Side-chain replacements in a nanobody against YhcF

The target was YhcF, a GntR-family DNA-binding transcriptional regulator from Staphylococcaceae: MSNLLNEKMPIYEQIRNWLADQIIDETLTEDDKIPSTNEIVTYFKVNHITVSKGVTELVDEGVLYKKRGVGMFVAEGAREKLLASRRQGFVENYLKPMLEEAKKLDLSESDIQKMIDKNGSESE

The starting nanobody, numbered sequentially along the chain, was: QVQLVESGGGLVQAGGSLRLSCAASGRTSRLKASGWFRQAPGKEREFVAAINLLLDITYYADSVKGRFTISRDNAKNTVYLQMNSLKPEDTAVYYCAAALQFTDDYRDPNRADYWGQGTQVTVSS

The two are predicted to dock like this:
Amino acid sequence: MSNLLNEKMPIYEQIRNWLADQIIDETLTEDDKIPSTNEIVTYFKVNHITVSKGVTELVDEGVLYKKRGVGMFVAEGAREKLLASRRQGFVENYLKPMLEEAKKLDLSESDIQKMIDKNGSESE
Amino acid sequence: QVQLVESGGGLVQAGGSLRLSCAASGRTSRLKASGWFRQAPGKEREFVAAINLLLDITYYADSVKGRFTISRDNAKNTVYLQMNSLKPEDTAVYYCAAALQFTDDYRDPNRADYWGQGTQVTVSS
Repeated sequence: MSNLLNEKMPIYEQIRNWLADQIIDETLTEDDKIPSTNEIVTYFKVNHITVSKGVTELVDEGVLYKKRGVGMFVAEGAREKLLASRRQGFVENYLKPMLEEAKKLDLSESDIQKMIDKNGSESE
Repeated sequence: QVQLVESGGGLVQAGGSLRLSCAASGRTSRLKASGWFRQAPGKEREFVAAINLLLDITYYADSVKGRFTISRDNAKNTVYLQMNSLKPEDTAVYYCAAALQFTDDYRDPNRADYWGQGTQVTVSS
């Protein structure tokens, strides 16, 4: 249970990302209802406001839509939007920091490519 | 297309135990919830227990709390109902149900998309 959340980022953002992962992985697809706020609260043992904030961000982004009195549902095009956003975040959050560290370590682009080749083909 | 098959029913003395199984086959990857309902002769079908298949959150009718436990084996696509401390009032046909959507009301049989054929549980005094 506690292994699903960590202290490195705001809890509402972790819940947002967990929901987004279900959509990217196609566990939840277009027009599927997501679990209720109460169920998410129970699962993560966090307060309702924190869950609602994470869900609301996905609604504001057009990833989810609300049916009043019924719940939250996966929007048309949600997966594509999430993939586009994740790819942009990949450059900023992973690629750029990796390249900065590589520069500090005097690693050339060729060195990095060799590392990718060696590690990209292994299961671990 | 999903098929649900119950097993494990039978005759048992009051105070005894039974474990029901509900094996799901077909396109089960889209199932979001599963559960058990029961129907005694001359009565309406009533909710017993449900499980959210993504979060493993469980729900129980008040009449069975503390005595019955719903669980699942994801690898076997099977949901179980462990029934302990059985009473004559638990005598019914038990039906497995499954749903393609999460719901705020697992007690509502109209939220189920698939049903099994039922298995008889008889608890003698």

All structures and all effects of sequence changes were computed, not measured.

1. Against the starting design, the replacement N52F in CDR2 likely lost heavily on predicted binding. The asparagine had formed a hydrogen bond to target E39, whereas the variant could not be placed reliably on the target. Phenylalanine is bulkier and has no donor to offer a carboxylate, and either difference may have mattered. N52 was retained.

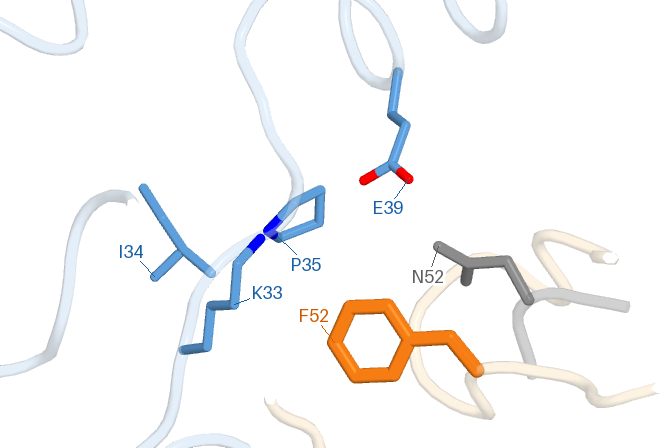
N52F is shown near target K33, I34, P35 and E39, with the old side chain in gray, the new one in orange and target residues in blue. The close-ups each come from a single predicted structure, whose polar contacts are dashed; the description keeps to bonds found in a majority of the models.

2. With I57L in CDR2, the nanobody was predicted to bind better. Leucine lay against target E39 and T42, as isoleucine had, while binder Y106 lost its packing against target E39. These contacts did not explain the gain, although moving the branch one carbon away from the backbone may have eased the fit. The variant became the parent for the next replacements.

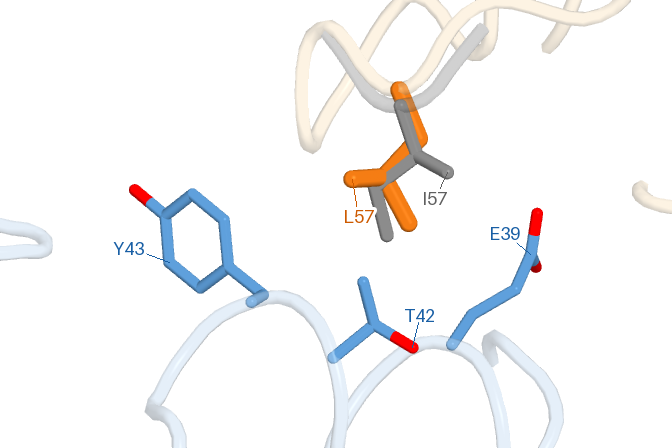
I57L is shown beside target E39, T42 and Y43.

3. Q101G with F102W, both in CDR3, was predicted to reduce affinity sharply relative to the parent. Q101 had rested on target D32 and hydrogen-bonded to the backbone of target K33, while F102 had packed against target I34 and P35. No dependable complex emerged for the variant. One side chain had been removed and its neighbor enlarged, so this comparison could not apportion the loss. Both replacements were dropped.

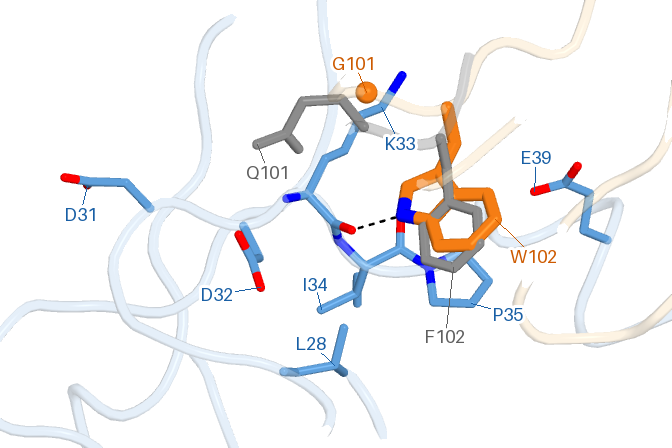
Q101G and F102W are shown with target residues including D32, K33, I34 and P35.

4. Against the parent, T103S in CDR3 likely won on modelled binding. Threonine had only grazed target K33; serine lightly touched both K33 and E39 of the target, and binder Y106 regained its packing against the latter. Removing a methyl group may have let the loop settle more comfortably, since residue 103 itself made so little contact. The variant became the new parent.

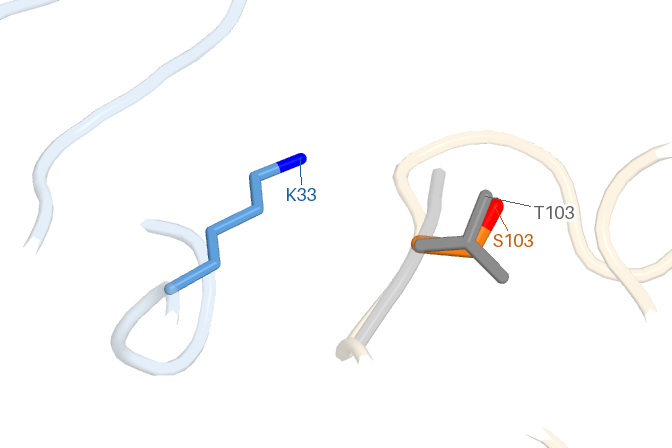
T103S is shown next to target K33.

5. As for Y106N in CDR3, the nanobody ended up with far weaker predicted binding than the parent. Tyrosine had both packed against target E39 and hydrogen-bonded to it, but asparagine kept no consistent contact with the target, probably because it was too short. A new hydrogen bond between binder D104 and target S36 did not compensate, and Y106 stayed.

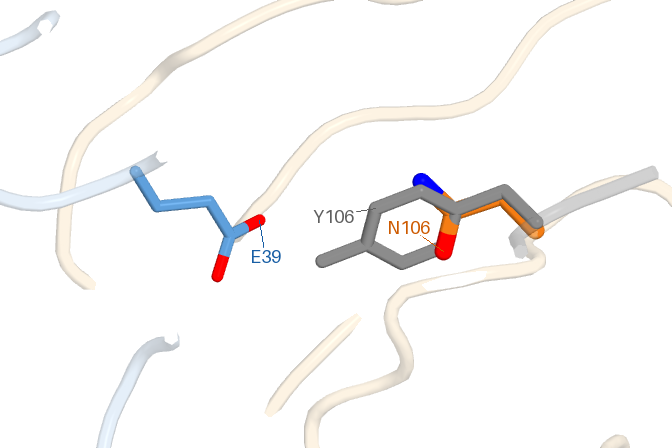
Y106N is shown with target E39.

6. L54R in CDR2 with D104N in CDR3 was expected to lower affinity greatly compared with the parent. L54 had lain against target W18 and P35, while D104 had merely brushed target K33 and S36. The variant's position on the target was uncertain. A charged arginine facing two largely nonpolar rings was a plausible cause, but neither replacement was tested alone, and neither was kept.

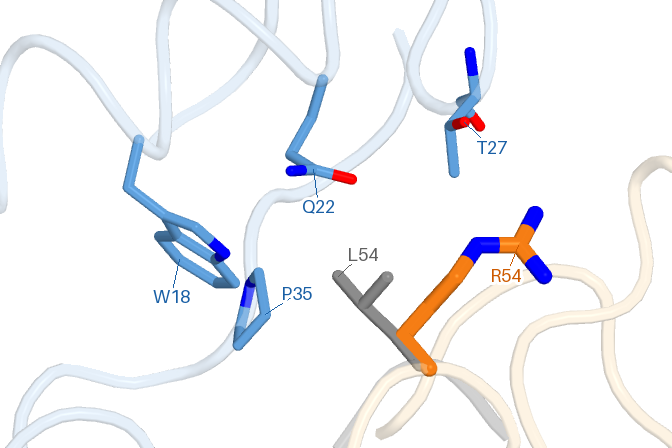
L54R is superimposed on the parent's pose near target W18, Q22, T27 and P35.

7. Against the parent, F102Y likely lost on computed binding. Tyrosine preserved the packing against target I34 and P35, and binder D104 gained a hydrogen bond to target S36, so the contacts gave no evident reason for the decline. The added hydroxyl may have been too bulky or too polar for this nonpolar patch. The parent was unchanged.

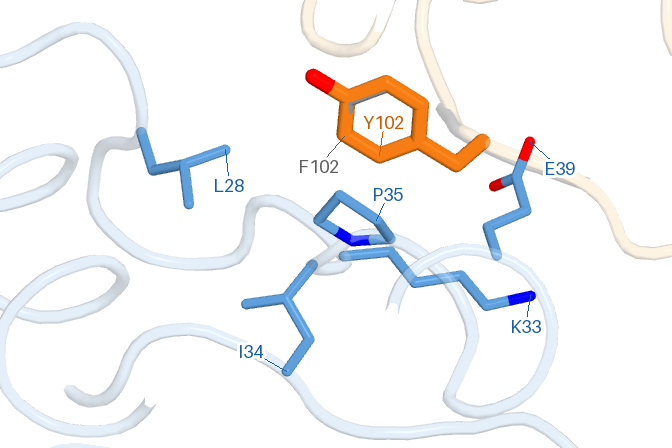
F102Y is shown among target L28, K33, I34, P35 and E39.

8. With L55F in CDR2 and F102V in CDR3, modelled binding ended up far worse than the parent's. L55 had nestled against target W18, P35, E39 and Y43, and F102 against target I34 and P35; the variant had no well-defined binding mode. Phenylalanine might have crowded the first site, or valine might have fallen short of the second. Keeping both positions hydrophobic was apparently insufficient, and the pair was set aside.

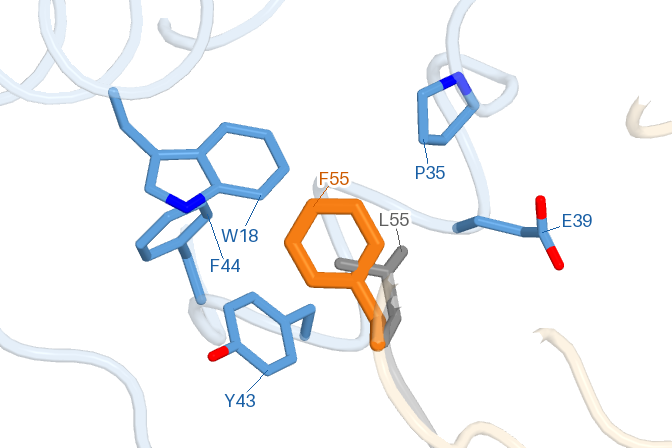
L55F is overlaid on the parent's pose among target W18, P35, E39, Y43 and F44.

9. D56T in CDR2 with F102W was predicted to weaken affinity severely relative to the parent. D56 had made no persistent contact with the target, whereas F102 had met target I34 and P35. Neither new side chain could be located with confidence. Tryptophan had now appeared in two unfavorable pairs and was the likelier cause, although an effect of D56T on loop shape could not be excluded. Neither replacement was carried forward.

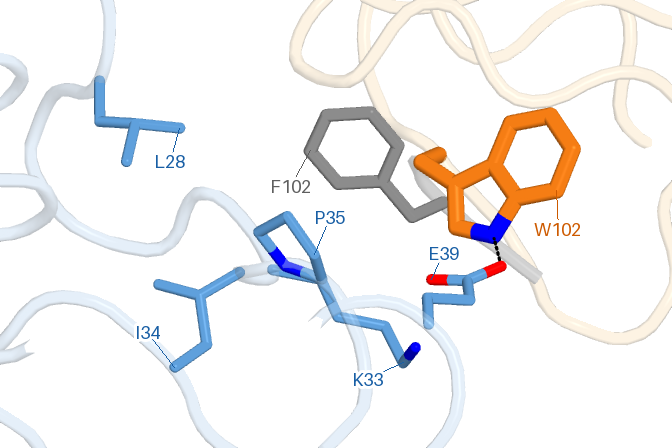
F102W is shown with target L28, K33, I34, P35 and E39.

10. Set against the parent, the reversion L57I was predicted to lose on binding. Both isomers again packed against target E39 and T42. The preference for leucine therefore held with either threonine or serine at binder position 103, and presumably reflected side-chain shape, since size and contact partners were the same. L57 remained.

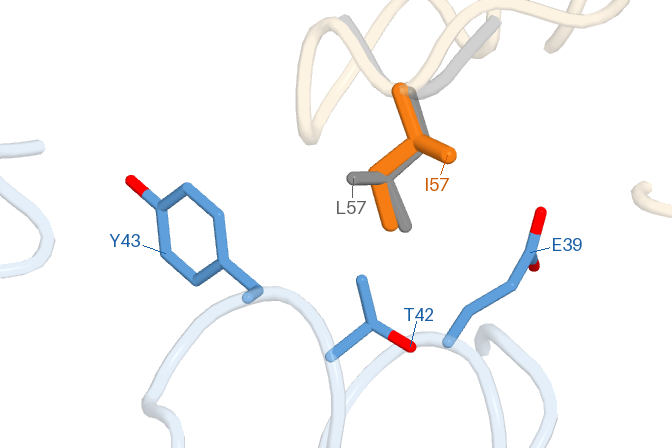
L57I is shown beside target E39, T42 and Y43.

11. As for L57F, the nanobody was predicted to bind much worse than the parent. Leucine's contacts with target E39 and T42 gave way to a complex too uncertain to interpret. Together with the isoleucine results, this suggested a site sensitive to shape, which suited leucine better than either a β-branched chain or a broad, rigid ring. Leucine was again retained.

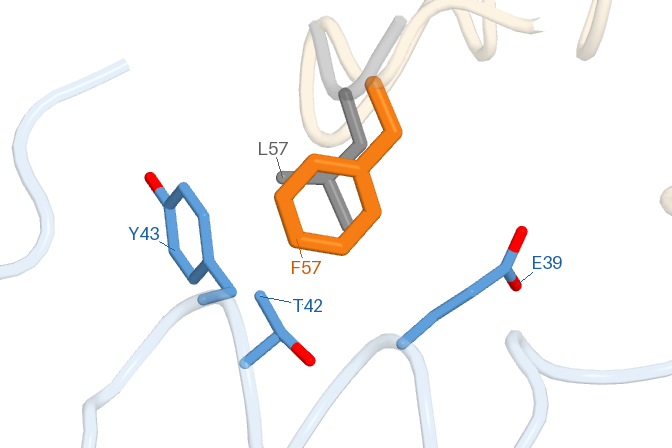
L57F is shown with target E39, T42 and Y43.

12. N52Y, compared with the parent, was predicted to cut affinity drastically. Asparagine had supplied a hydrogen bond to target E39, and although tyrosine can also donate one, the variant found no convincing placement. Both aromatic residues tried here had thus fared badly, which suggested that the position required a compact side chain. N52 was kept.

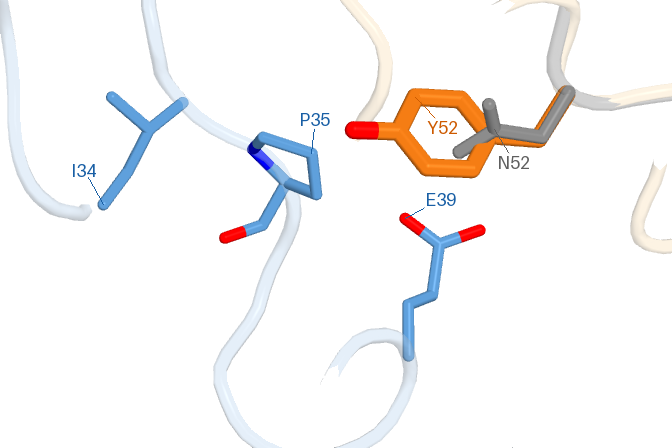
N52Y is superimposed on the parent's pose near target I34, P35 and E39.

13. Against the parent, L55Q likely lost on predicted binding by a wide margin. Leucine had packed among target W18, P35, E39 and Y43, but no trustworthy contacts could be assigned to glutamine. An amide is costly to withdraw from water unless its hydrogen bonds are replaced, and this ring-rich surface probably offered too little in return. L55 stayed.

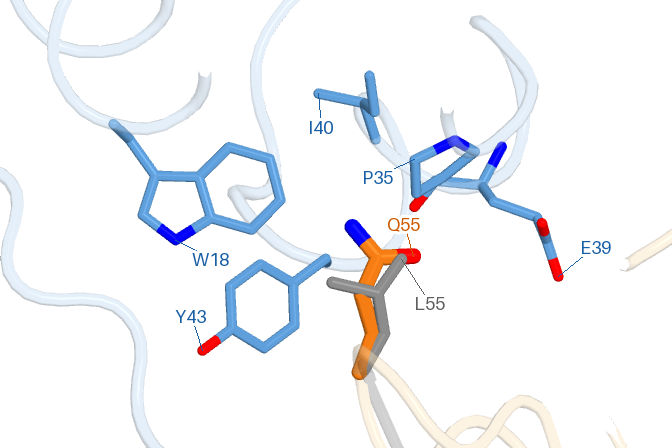
L55Q is overlaid on the parent's pose among target W18, P35, E39, I40 and Y43.

14. With F102W alone, computed binding ended up far poorer than the parent's. Phenylalanine had rested on target I34 and P35, whereas tryptophan again left the complex unresolved. This replacement was therefore damaging enough to account for variants 3 and 9, leaving the separate effects of Q101G and D56T unknown. The indole was probably too large, consistent with the milder penalty for tyrosine. The parent stood.

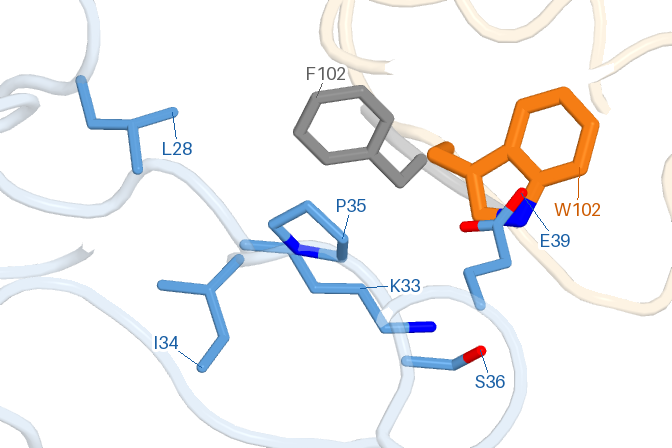
F102W is superimposed on the parent's pose near target L28, K33, I34, P35, S36 and E39.

15. S103G, compared with the parent, was predicted to leave affinity about the same. Glycine, like serine, made only glancing contact with target K33 and E39. The hydroxyl thus seemed dispensable, supporting the inference that the earlier gain came from shedding threonine's bulk. With no clear advantage for glycine, S103 was retained.

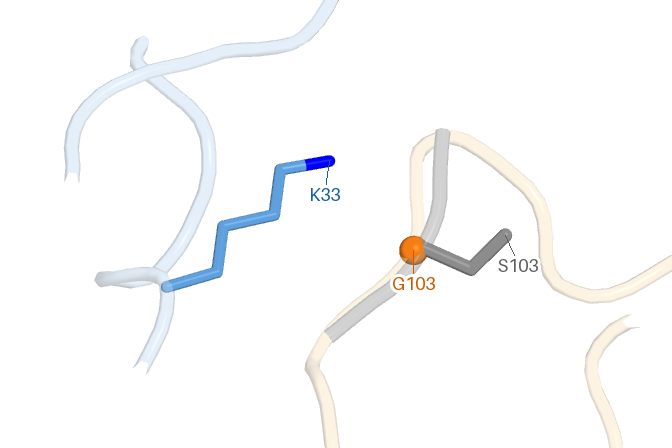
S103G is shown next to target K33.

16. Against the parent, L54M with F102L likely won on modelled binding. At position 54, methionine kept the contact with target P35 and exchanged target W18 for L28. At position 102, leucine still packed against target P35 but no longer against I34. Binder K32 also lost its packing against target D32, though their salt bridge remained. A flexible methionine and a smaller leucine may have fitted better around the proline, but the contacts alone did not explain the gain, and neither replacement could be credited separately. Both were kept.

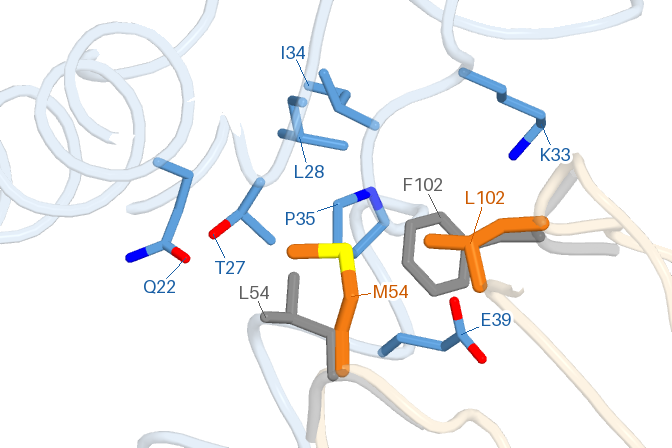
L54M and F102L are shown with target residues including L28, I34 and P35.

Variant 16, carrying L54M, I57L, F102L and T103S, was the best design overall. It was predicted to bind far better than the starting nanobody, and its interface was modelled with moderate confidence. Its sequence was: QVQLVESGGGLVQAGGSLRLSCAASGRTSRLKASGWFRQAPGKEREFVAAINLMLDLTYYADSVKGRFTISRDNAKNTVYLQMNSLKPEDTAVYYCAAALQLSDDYRDPNRADYWGQGTQVTVSS

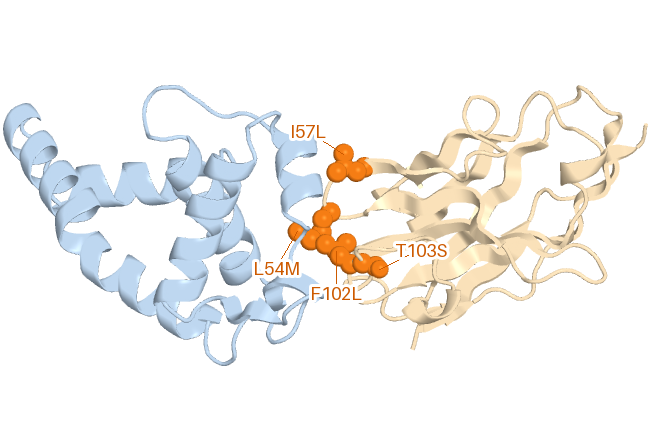
The whole final complex is shown with the target in pale blue, the nanobody in pale orange and the side chains that differ from the start as orange spheres.

The predictions favored a binder that surrounded target P35 with nonpolar side chains and supplied target E39 with hydrogen bonds. Binder M54, L55 and L102 did the first, with L55 also reaching target W18 and Y43. Binder N52, Y59 and Y106 did the second, while L57 packed against target E39 and T42. Binder R30 and K32 formed salt bridges with target D32, and binder Q101 hydrogen-bonded to the target backbone at D31 and K33, although these three positions, like Y59, were never varied individually.

The preferred side chains were a compact donor at binder position 52, a long-reaching tyrosine at 106, leucines at 55 and 57, methionine at 54 paired with leucine at 102, and serine or glycine at 103. The predictions argued against aromatic rings at 52 or 57, isoleucine at 57, tyrosine and especially tryptophan at 102, a polar amide at 55 and a short one at 106. Arginine at 54, phenylalanine at 55 and valine at 102 remained suspect, having appeared only in unfavorable pairs.